The starting design is a 115-residue nanobody for which modelling finds no dependable position on its target, BTB/POZ and MATH domain-containing protein 1 from maize. All structures and binding effects here come from computation, and none has been measured.

Target sequence: MENAKTRSILLHGIRPETFRVLLRFMYTDALPGDELVESSSDVDLFHDLLAAADMHQLGRLKLLCARKLWDCVSPETVAKILGCAETNNCSELKSACLDFFLLEENFKVAVLTDEYFQLMQSFPSVIDEIRARRGFDRQT

Starting nanobody: EVQLVESGGGLVQTGDSLRLSCAASGSTEGAFYYAWFRQAPGKQRELVARVNSKGTIEYADFAKVRFTISRDTAKQTVYLQMSSLRPEDTAVYYCAVFIDFEWYWGQGTQVTVSS

A model of the two together, with the target as the first chain:
């Protein structure tokens, strides 16, 4: 019983909290309303929902999750959300996050996060896209 | 290719001072930040201090009063002067350089502060 959360993860790779929100969406066609992003746990929730939506081809849920994740974007979260967008093929969210990241006021904080260090290791293609997008901006 | 070599770590007593040095070799052209990070056992790596290409310095809260970062641009060396050391400063200290959106790391130097 003490491993209920672990067993939920092993079952479909979905935490119980994420599964409850997914089921609520399937019955109500709505995501949780006015909750503000105050911690990385809200980003984790919408990250997990986005992955579930991508896996099950729930396009409207995927779009809604991407919009919620965009609302969570800050210098502290952008590296995590970039990884999430890359993993789940969210090109519009990725592009918006890249534009956000390329402002020095944002990346000076973002590059200190553990998620940025993980991005460098796990998604070198995103780093290449950062470099290319900066070069493109210099040409325009 | 850039290489970073830290030195100056060791075992010291509470209240002591240490000066860490980091010699950079290879191409540092376009370096955006020079930084010191630390990682204590069981904790995540955390920024201690950084300096950007224009000389602007930022410190972590724990370092603001007791630690000083500096650079010798001619020698491609960055320093961390640590004063009034405490046991909670015990960690591996890493030199790092941020170039073209990537961090490059040294091997780390151990600082151990005994009571």
């Amino acid at each position: 019983m003490e491993n209920a959360k672990t067993r939920s993860i092993l079952l479909h790779g979905i935490r119980p909290e994420t599964f409850r929100v997914l089921l609520r969406f399937m019955y109500t066609d709505a995501l949780p309303g006015d909750e503000l992003v105050e911690s990385s746990s809200d980003v984790d929730l919408f990250h997990d929902l986005l992955a579930a939506a991508d896996m099950h081809q729930l396009g409207r849920l995927k779009l809604l999750c991407a919009r919620k994740l965009w609302d969570c974007v800050s210098p502290e979260t952008v590296a995590k959300i970039l990884g999430c967008a890359e993993t789940n093929n969210c090109s519009e969210l990725k592009s918006a996050c890249l534009d956000f990241f390329l402002l020095e006021e944002n990346f000076k904080v973002a590059v200190l996060t553990d998620e940025y260090f993980q991005l460098m290791q796990s998604f070198p293609s995103v780093i290449d896209e950062i470099r290319a997008r900066r070069g493109f901006d210099r040409q325009t | 290719e850039v290489q970073l070599v830290e030195s100056g770590g060791g075992l010291v007593q509470t209240g002591d001072s240490l000066r860490l040095s980091c010699a950079a070799s290879g191409s540092t052209e376009g370096a955006f930040y020079y930084a010191w990070f630390r990682q204590a056992p069981g904790k995540q790596r955390e920024l201690v201090a950084r300096v950007n290409s224009k000389g602007t310095i930022e410190y972590a809260d724990f370092a603001k009063v007791r630690f000083t970062i500096s650079r010798d641009t001619a020698k491609q060396t960055v320093y961390l002067q640590m004063s009034s050391l405490r046991p909670e400063d015990t960690a591996v200290y890493y030199c790092a350089v941020f170039i073209d959106f990537e961090w490059y790391w040294g091997q780390g130097t151990q600082v151990t502060v005994s009571s």

Residues are numbered sequentially along each chain, without an antibody numbering scheme. Each step makes substitutions in the reference, the best binder design so far.

Problem: Rate R50Y/F98M for predicted binding: helps, hurts, or neutral?

Solution: It helps, and becomes the reference. The binder now has a defined position, with Tyr50 in CDR2 against target Leu112 and Met98 in CDR3 against target Val111. An aromatic ring and a flexible nonpolar chain plausibly suit this hydrophobic patch, though their separate contributions are unknown.

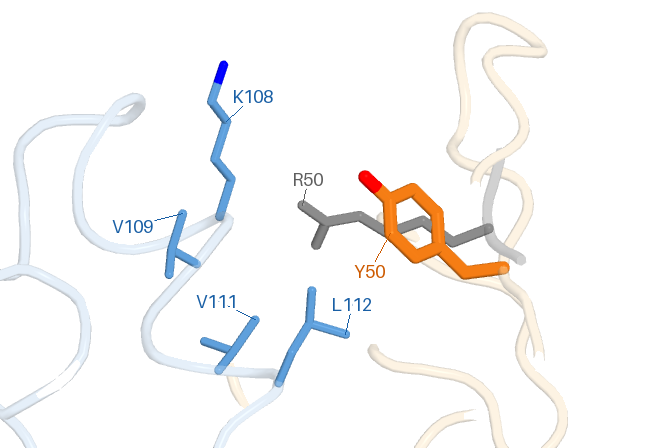
R50Y near target Val111 and Leu112, with the old side chain gray, the new one orange and target residues blue. In every panel, a dashed line is a polar contact in that particular model; the text goes by what most predictions agree on, which may be fewer bonds.

Problem: Where does F101I/W103F stand against the reference in predicted binding?

Solution: Far behind. In the reference's CDR3, Phe101 rests against the target's own Phe101, Phe107, Ile130 and Arg134. Binder Trp103 covers target Val111, Leu112, Tyr116, Phe117 and Met120, and hydrogen-bonds to the Val111 backbone. The variant has no reliable placement, perhaps because both replacements are smaller and phenylalanine lacks tryptophan's ring NH.

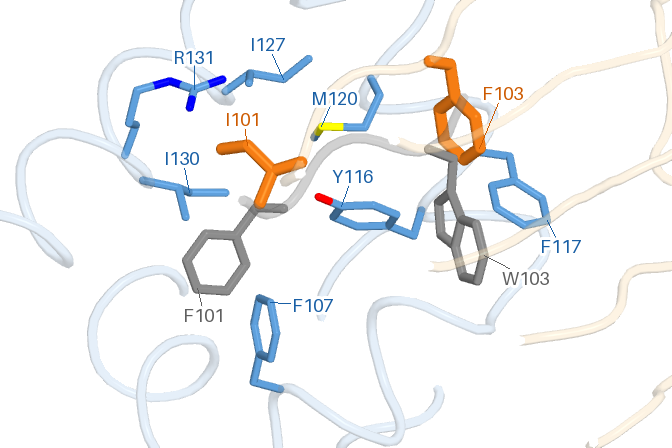
F101I/W103F with target Phe107, Tyr116, Phe117 and Ile130.

Problem: What is the likely effect of F32Y/Y50R/E102K?

Solution: A large predicted loss in binding, with the binder's position left uncertain. In the reference, Phe32 in CDR1 touches target Phe107, Tyr50 touches target Leu112, and Glu102 in CDR3 forms a salt bridge with target Arg131. Arginine beside a leucine and lysine beside an arginine are both plausible liabilities, but no single substitution can be blamed.

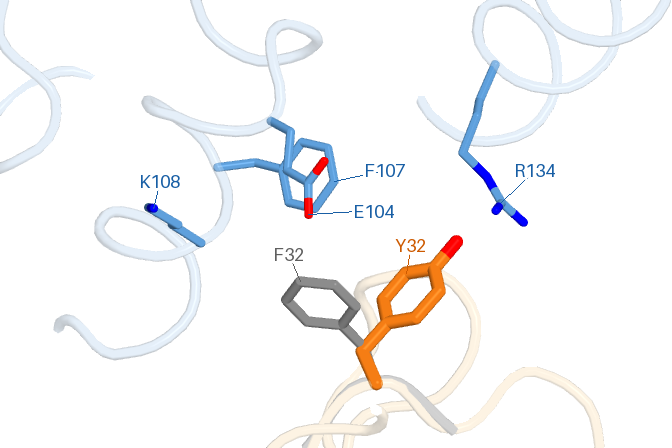
F32Y, overlaid on the earlier design's pose, near target Glu104, Phe107 and Lys108.

Problem: Suppose Y33I/Y50V/M98Y is present. Is the binder predicted to be poorer?

Solution: Yes, much poorer, and it no longer settles in a clear position. All three original residues meet the target's Val111–Leu112 patch, and Tyr33 in CDR1 also hydrogen-bonds to the backbone of target Lys108. Isoleucine and valine may fall short of the surface, while tyrosine may fit less readily than methionine.

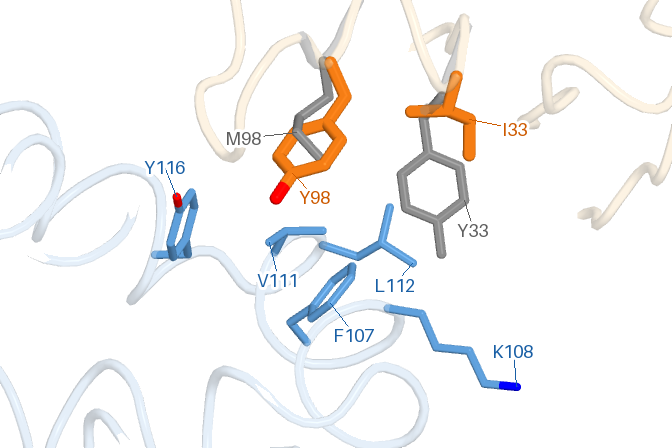
Y33I/M98Y, overlaid on the earlier design's pose, near target Lys108, Val111 and Leu112.

Problem: Does D100K/F101L/E102S help predicted binding, hurt it, or leave it unchanged?

Solution: It helps, and all three CDR3 substitutions are carried forward. Both salt bridges to target Arg131 disappear, but Lys100 keeps the backbone hydrogen bond to it and Ser102 makes another hydrogen bond. Lys100 and Leu101 reach target Phe136, Leu101 loses touch with target Phe101, and binder Phe32 gains target Glu104. Covering Phe136 may outweigh the lost charge pairs.

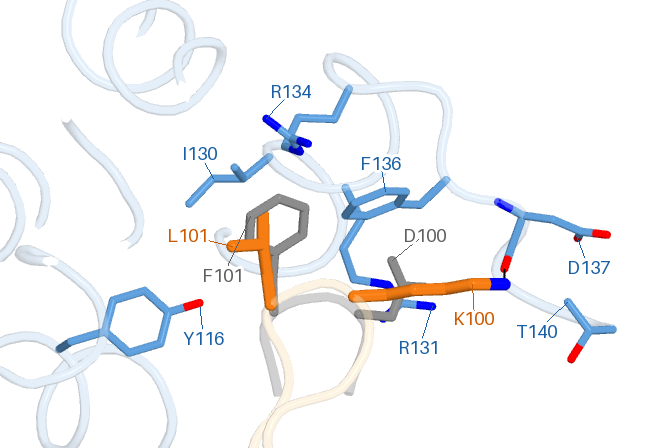
F101L/D100K near target Ile130, Arg131, Arg134 and Phe136.

Problem: How does K100W compare with the reference in modelled binding?

Solution: It falls far behind and cannot be placed with confidence. Lys100 lies against target Phe136 while its backbone bonds to target Arg131. Although tryptophan might seem a natural partner for phenylalanine, its rigid bulk may not fit where a slender lysine does.

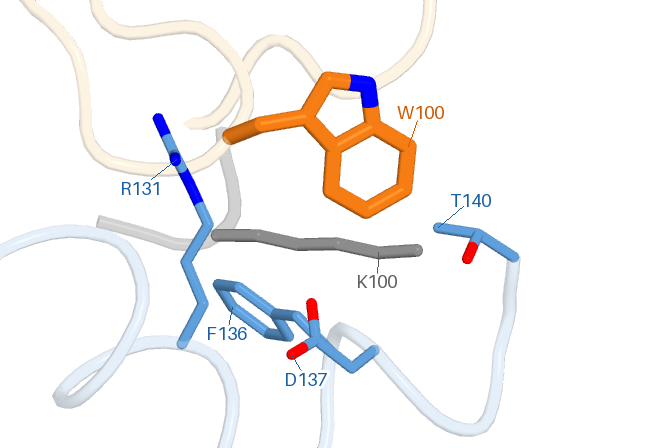
K100W near target Arg131, Phe136 and Asp137.

Problem: What is I99W expected to do to binding?

Solution: Weaken it. This CDR3 position only grazes target Arg131, whether it holds isoleucine or tryptophan. The larger ring gains nothing there, and the contacts do not explain the loss.

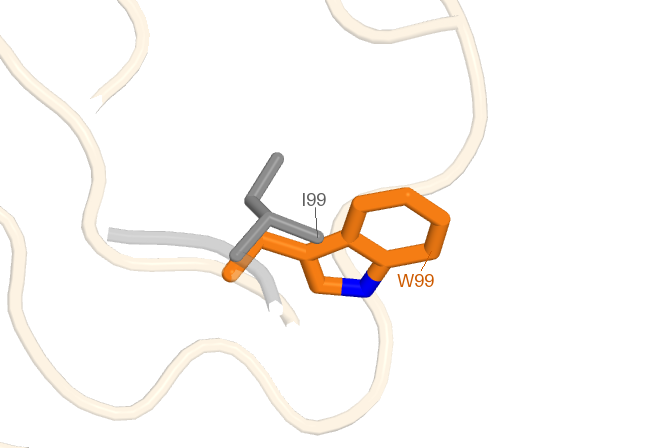
I99W, with no target residue near enough to be drawn.

Problem: With Y50E, does the model expect a poorer binder?

Solution: Yes, a far poorer one, with no trustworthy docking position. Glutamate replaces the ring against target Leu112 with a charge that is probably costly to bury. Designs with arginine or valine here also fail to settle, though they differ elsewhere too.

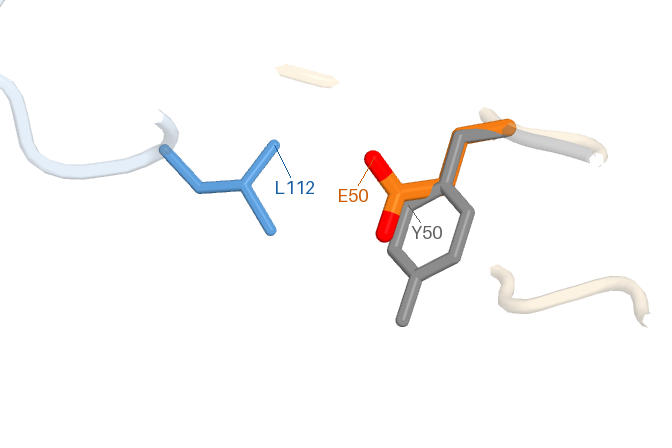
Y50E, overlaid on the earlier design's pose, beside target Leu112.

Problem: Rate Y34M/K100D for predicted binding: helps, hurts, or neutral?

Solution: It hurts. Position 34 in CDR1 makes no lasting target contact with either side chain. Asp100 regains its salt bridge to target Arg131, which binder Leu101 now also touches, but gives up target Phe136. That trade may be unfavorable, though Met34 could also affect the binder's own structure.

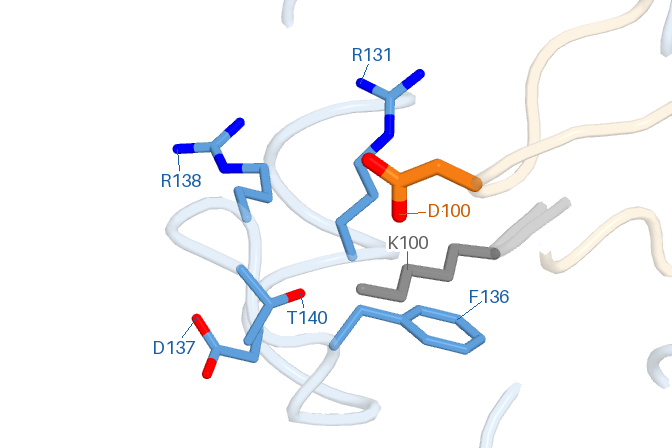
K100D near target Arg131, Phe136 and Asp137.

Problem: Where does L101P stand relative to the reference in predicted binding?

Solution: Far behind, with its placement unresolved. Leu101 sits among target Phe107, Ile130, Arg134 and Phe136, and its backbone hydrogen-bonds to target Tyr116. Proline offers less reach, has no backbone NH and restricts the loop, any of which could disrupt this arrangement.

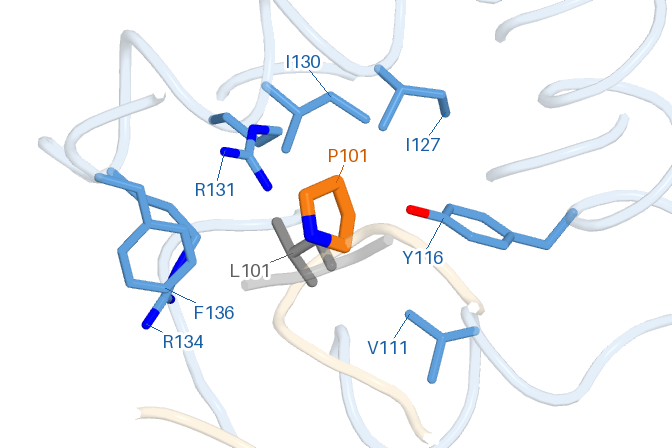
L101P, overlaid on the earlier design's pose, near target Tyr116, Ile130 and Phe136.

Problem: What is the likely effect of F32E/Y33I/K100T?

Solution: No real change in predicted binding, so the reference stays. Position 32 leaves target Glu104, Phe107 and Lys108 for a salt bridge with Arg134 and contact with Phe136. Ile33 loses tyrosine's hydrogen bond and only brushes target Val111, while Thr100 preserves lysine's contacts. New contacts may compensate: binder Arg45, Met98 and Leu101 meet target Phe117, Phe107 and Arg131, respectively.

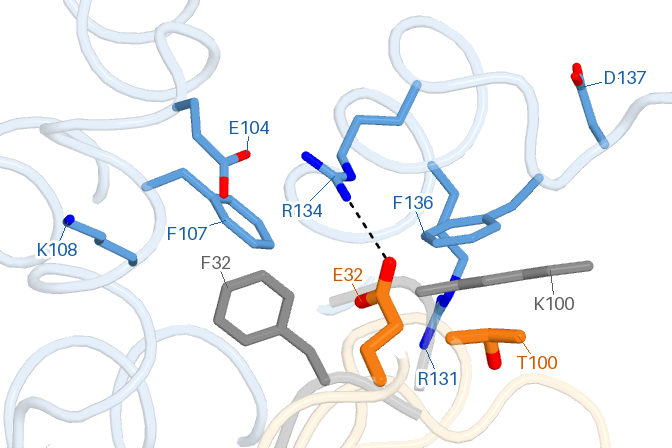
F32E/K100T near target Phe107, Arg131, Arg134 and Phe136.

Problem: Suppose F32S/S102A is present. Does predicted binding suffer?

Solution: Yes, severely, and no convincing complex emerges. Serine removes the ring lying against target Glu104, Phe107 and Lys108, and alanine removes the hydroxyl available to target Arg131. Either loss could matter, and this step cannot separate them.

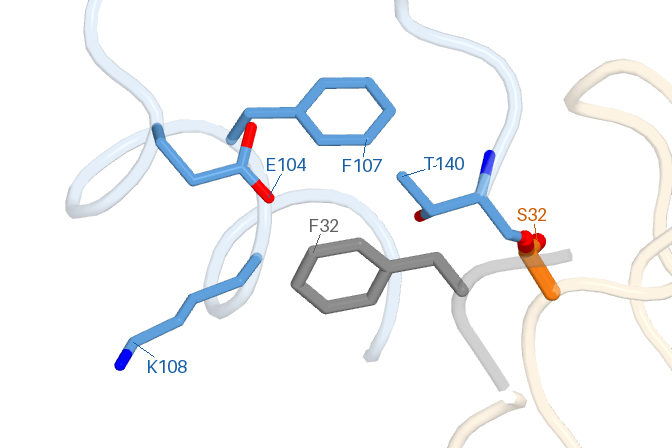
F32S near target Glu104, Phe107 and Lys108.

Problem: Is L101F predicted to help, hurt, or be neutral?

Solution: It helps, and becomes the reference. The restored phenylalanine keeps all of leucine's contacts and again reaches the target's Phe101, probably filling this largely aromatic pocket more completely. The earlier gain from D100K/F101L/E102S therefore seems to have come despite the leucine.

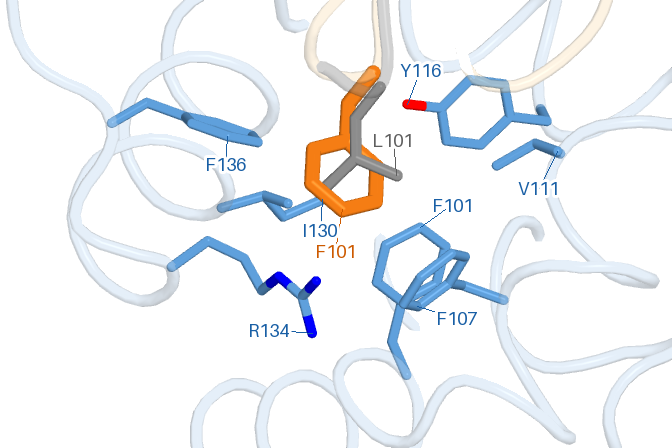
L101F among target Phe101, Phe107, Ile130 and Phe136.

Problem: Where does K100D alone place the binder in computed binding?

Solution: Far behind the reference, with no secure position on the target. Aspartate can pair with target Arg131, as earlier designs show, but in those it does not touch target Phe136. Lysine and threonine both do, which suggests that this contact is worth more than the salt bridge.

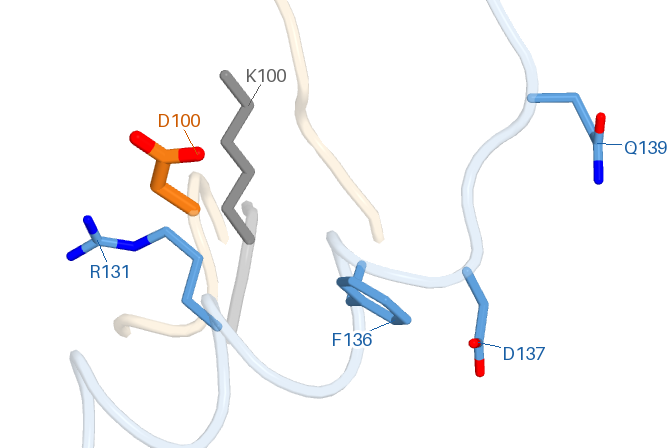
K100D with target Arg131, Phe136 and Asp137.

Problem: What is the likely effect of F101W?

Solution: A predicted loss in binding. Tryptophan adds target Val111 and Arg131 but loses Phe136, and binder Leu47 gains target Leu112. Meanwhile binder Phe32 loses target Glu104 and Lys108, and binder Tyr33 loses its hydrogen bond to Lys108. The larger ring appears to shift the binder at CDR1's expense.

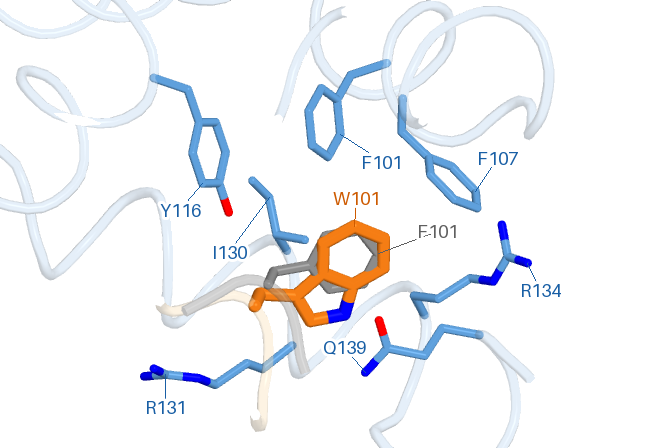
F101W near target Phe101, Phe107, Ile130 and Arg134.

Problem: Suppose F32Y is present on its own. Is a poorer binder expected?

Solution: No, a better one, which becomes the reference. Tyrosine keeps the contacts with target Glu104, Phe107 and Lys108 and adds a hydrogen bond to Glu104, presumably through its hydroxyl. Lys54 in the binder's CDR2 also gains a salt bridge to Glu104. The loss with F32Y/Y50R/E102K thus probably arose from its other substitutions.

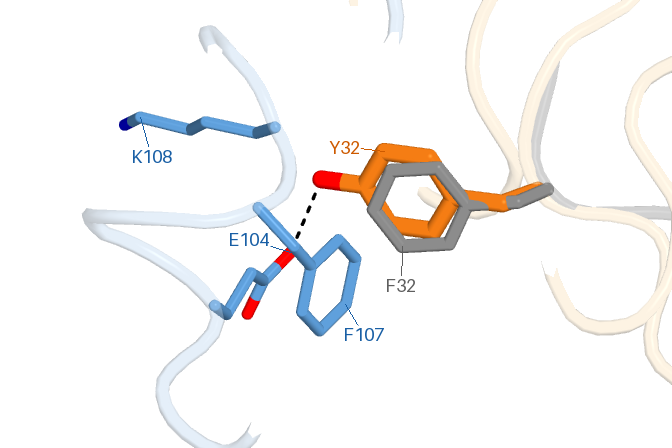
F32Y beside target Glu104, Phe107 and Lys108.

Problem: Rate Y34M/K100D on this reference: is it predicted to help, hurt, or be neutral?

Solution: It hurts badly, leaving the binding position in doubt. Binder Tyr34 has no stable target contact to lose, whereas Lys100 meets target Arg131 and Phe136. Since K100D alone causes a large loss in the previous reference, it is the likelier cause.

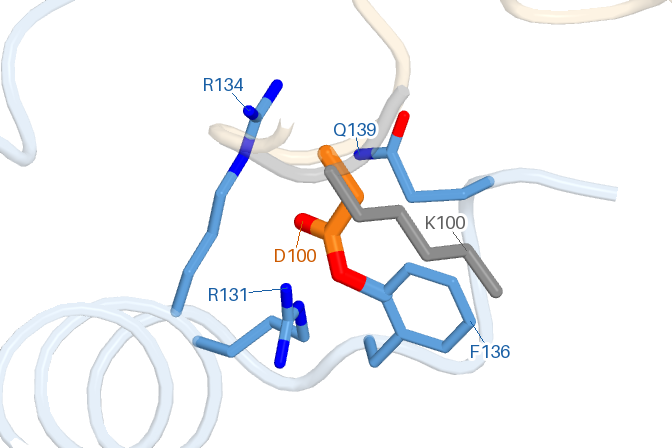
K100D near target Arg131, Arg134 and Phe136.

Problem: Where does S102E stand against the reference in predicted binding?

Solution: About level, so Ser102 stays. A salt bridge to target Arg131 replaces the hydrogen bond, and either polar partner seems adequate. This also points to D100K as the useful part of D100K/F101L/E102S.

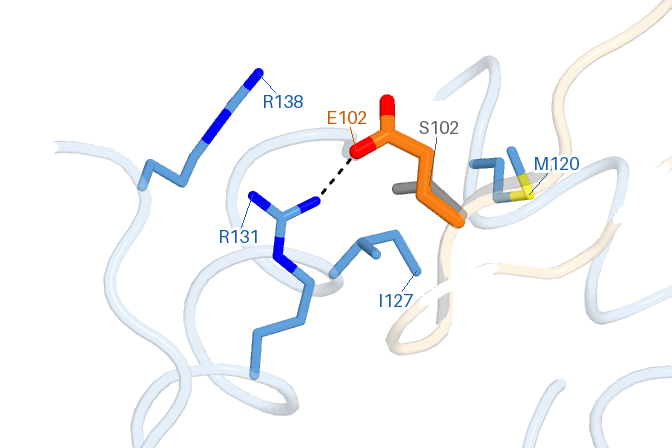
S102E near target Met120, Ile127 and Arg131.

The best design overall is the reference established by F32Y, which differs from the start by F32Y/R50Y/F98M/D100K/E102S. Its predicted binding is far better than the starting design's, and its modelled interface carries moderate confidence.

Final nanobody: EVQLVESGGGLVQTGDSLRLSCAASGSTEGAYYYAWFRQAPGKQRELVAYVNSKGTIEYADFAKVRFTISRDTAKQTVYLQMSSLRPEDTAVYYCAVMIKFSWYWGQGTQVTVSS

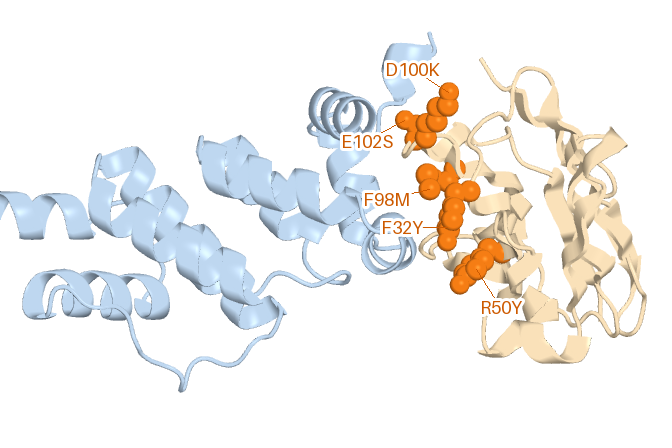
The final complex, with the target pale blue, the binder pale orange and side chains that differ from the start as orange spheres.

The predictions favor a binder that covers the target's hydrophobic helical surface and makes polar contacts around it. At binder position 101, phenylalanine suits the pocket of target Phe101, Phe107, Val111, Ile130, Arg134 and Phe136 better than leucine or tryptophan, with its backbone bonded to Tyr116. Binder Trp103 bonds to the target's Val111 backbone and spans Leu112, Tyr116, Phe117 and Met120, while framework Phe37 and Trp105 also meet target Phe117. Binder Tyr33, Tyr50 and Met98 supply aromatic and flexible nonpolar cover for target Val111 and Leu112.

Around this core, the predictions favor binder Tyr32 and Lys54 facing target Glu104, lysine at 100 against target Phe136, and serine or glutamate at 102 beside target Arg131. They disfavor glutamate at 50, tryptophan at 99 or 100, proline at 101, and aspartate at 100, even though it can form a salt bridge.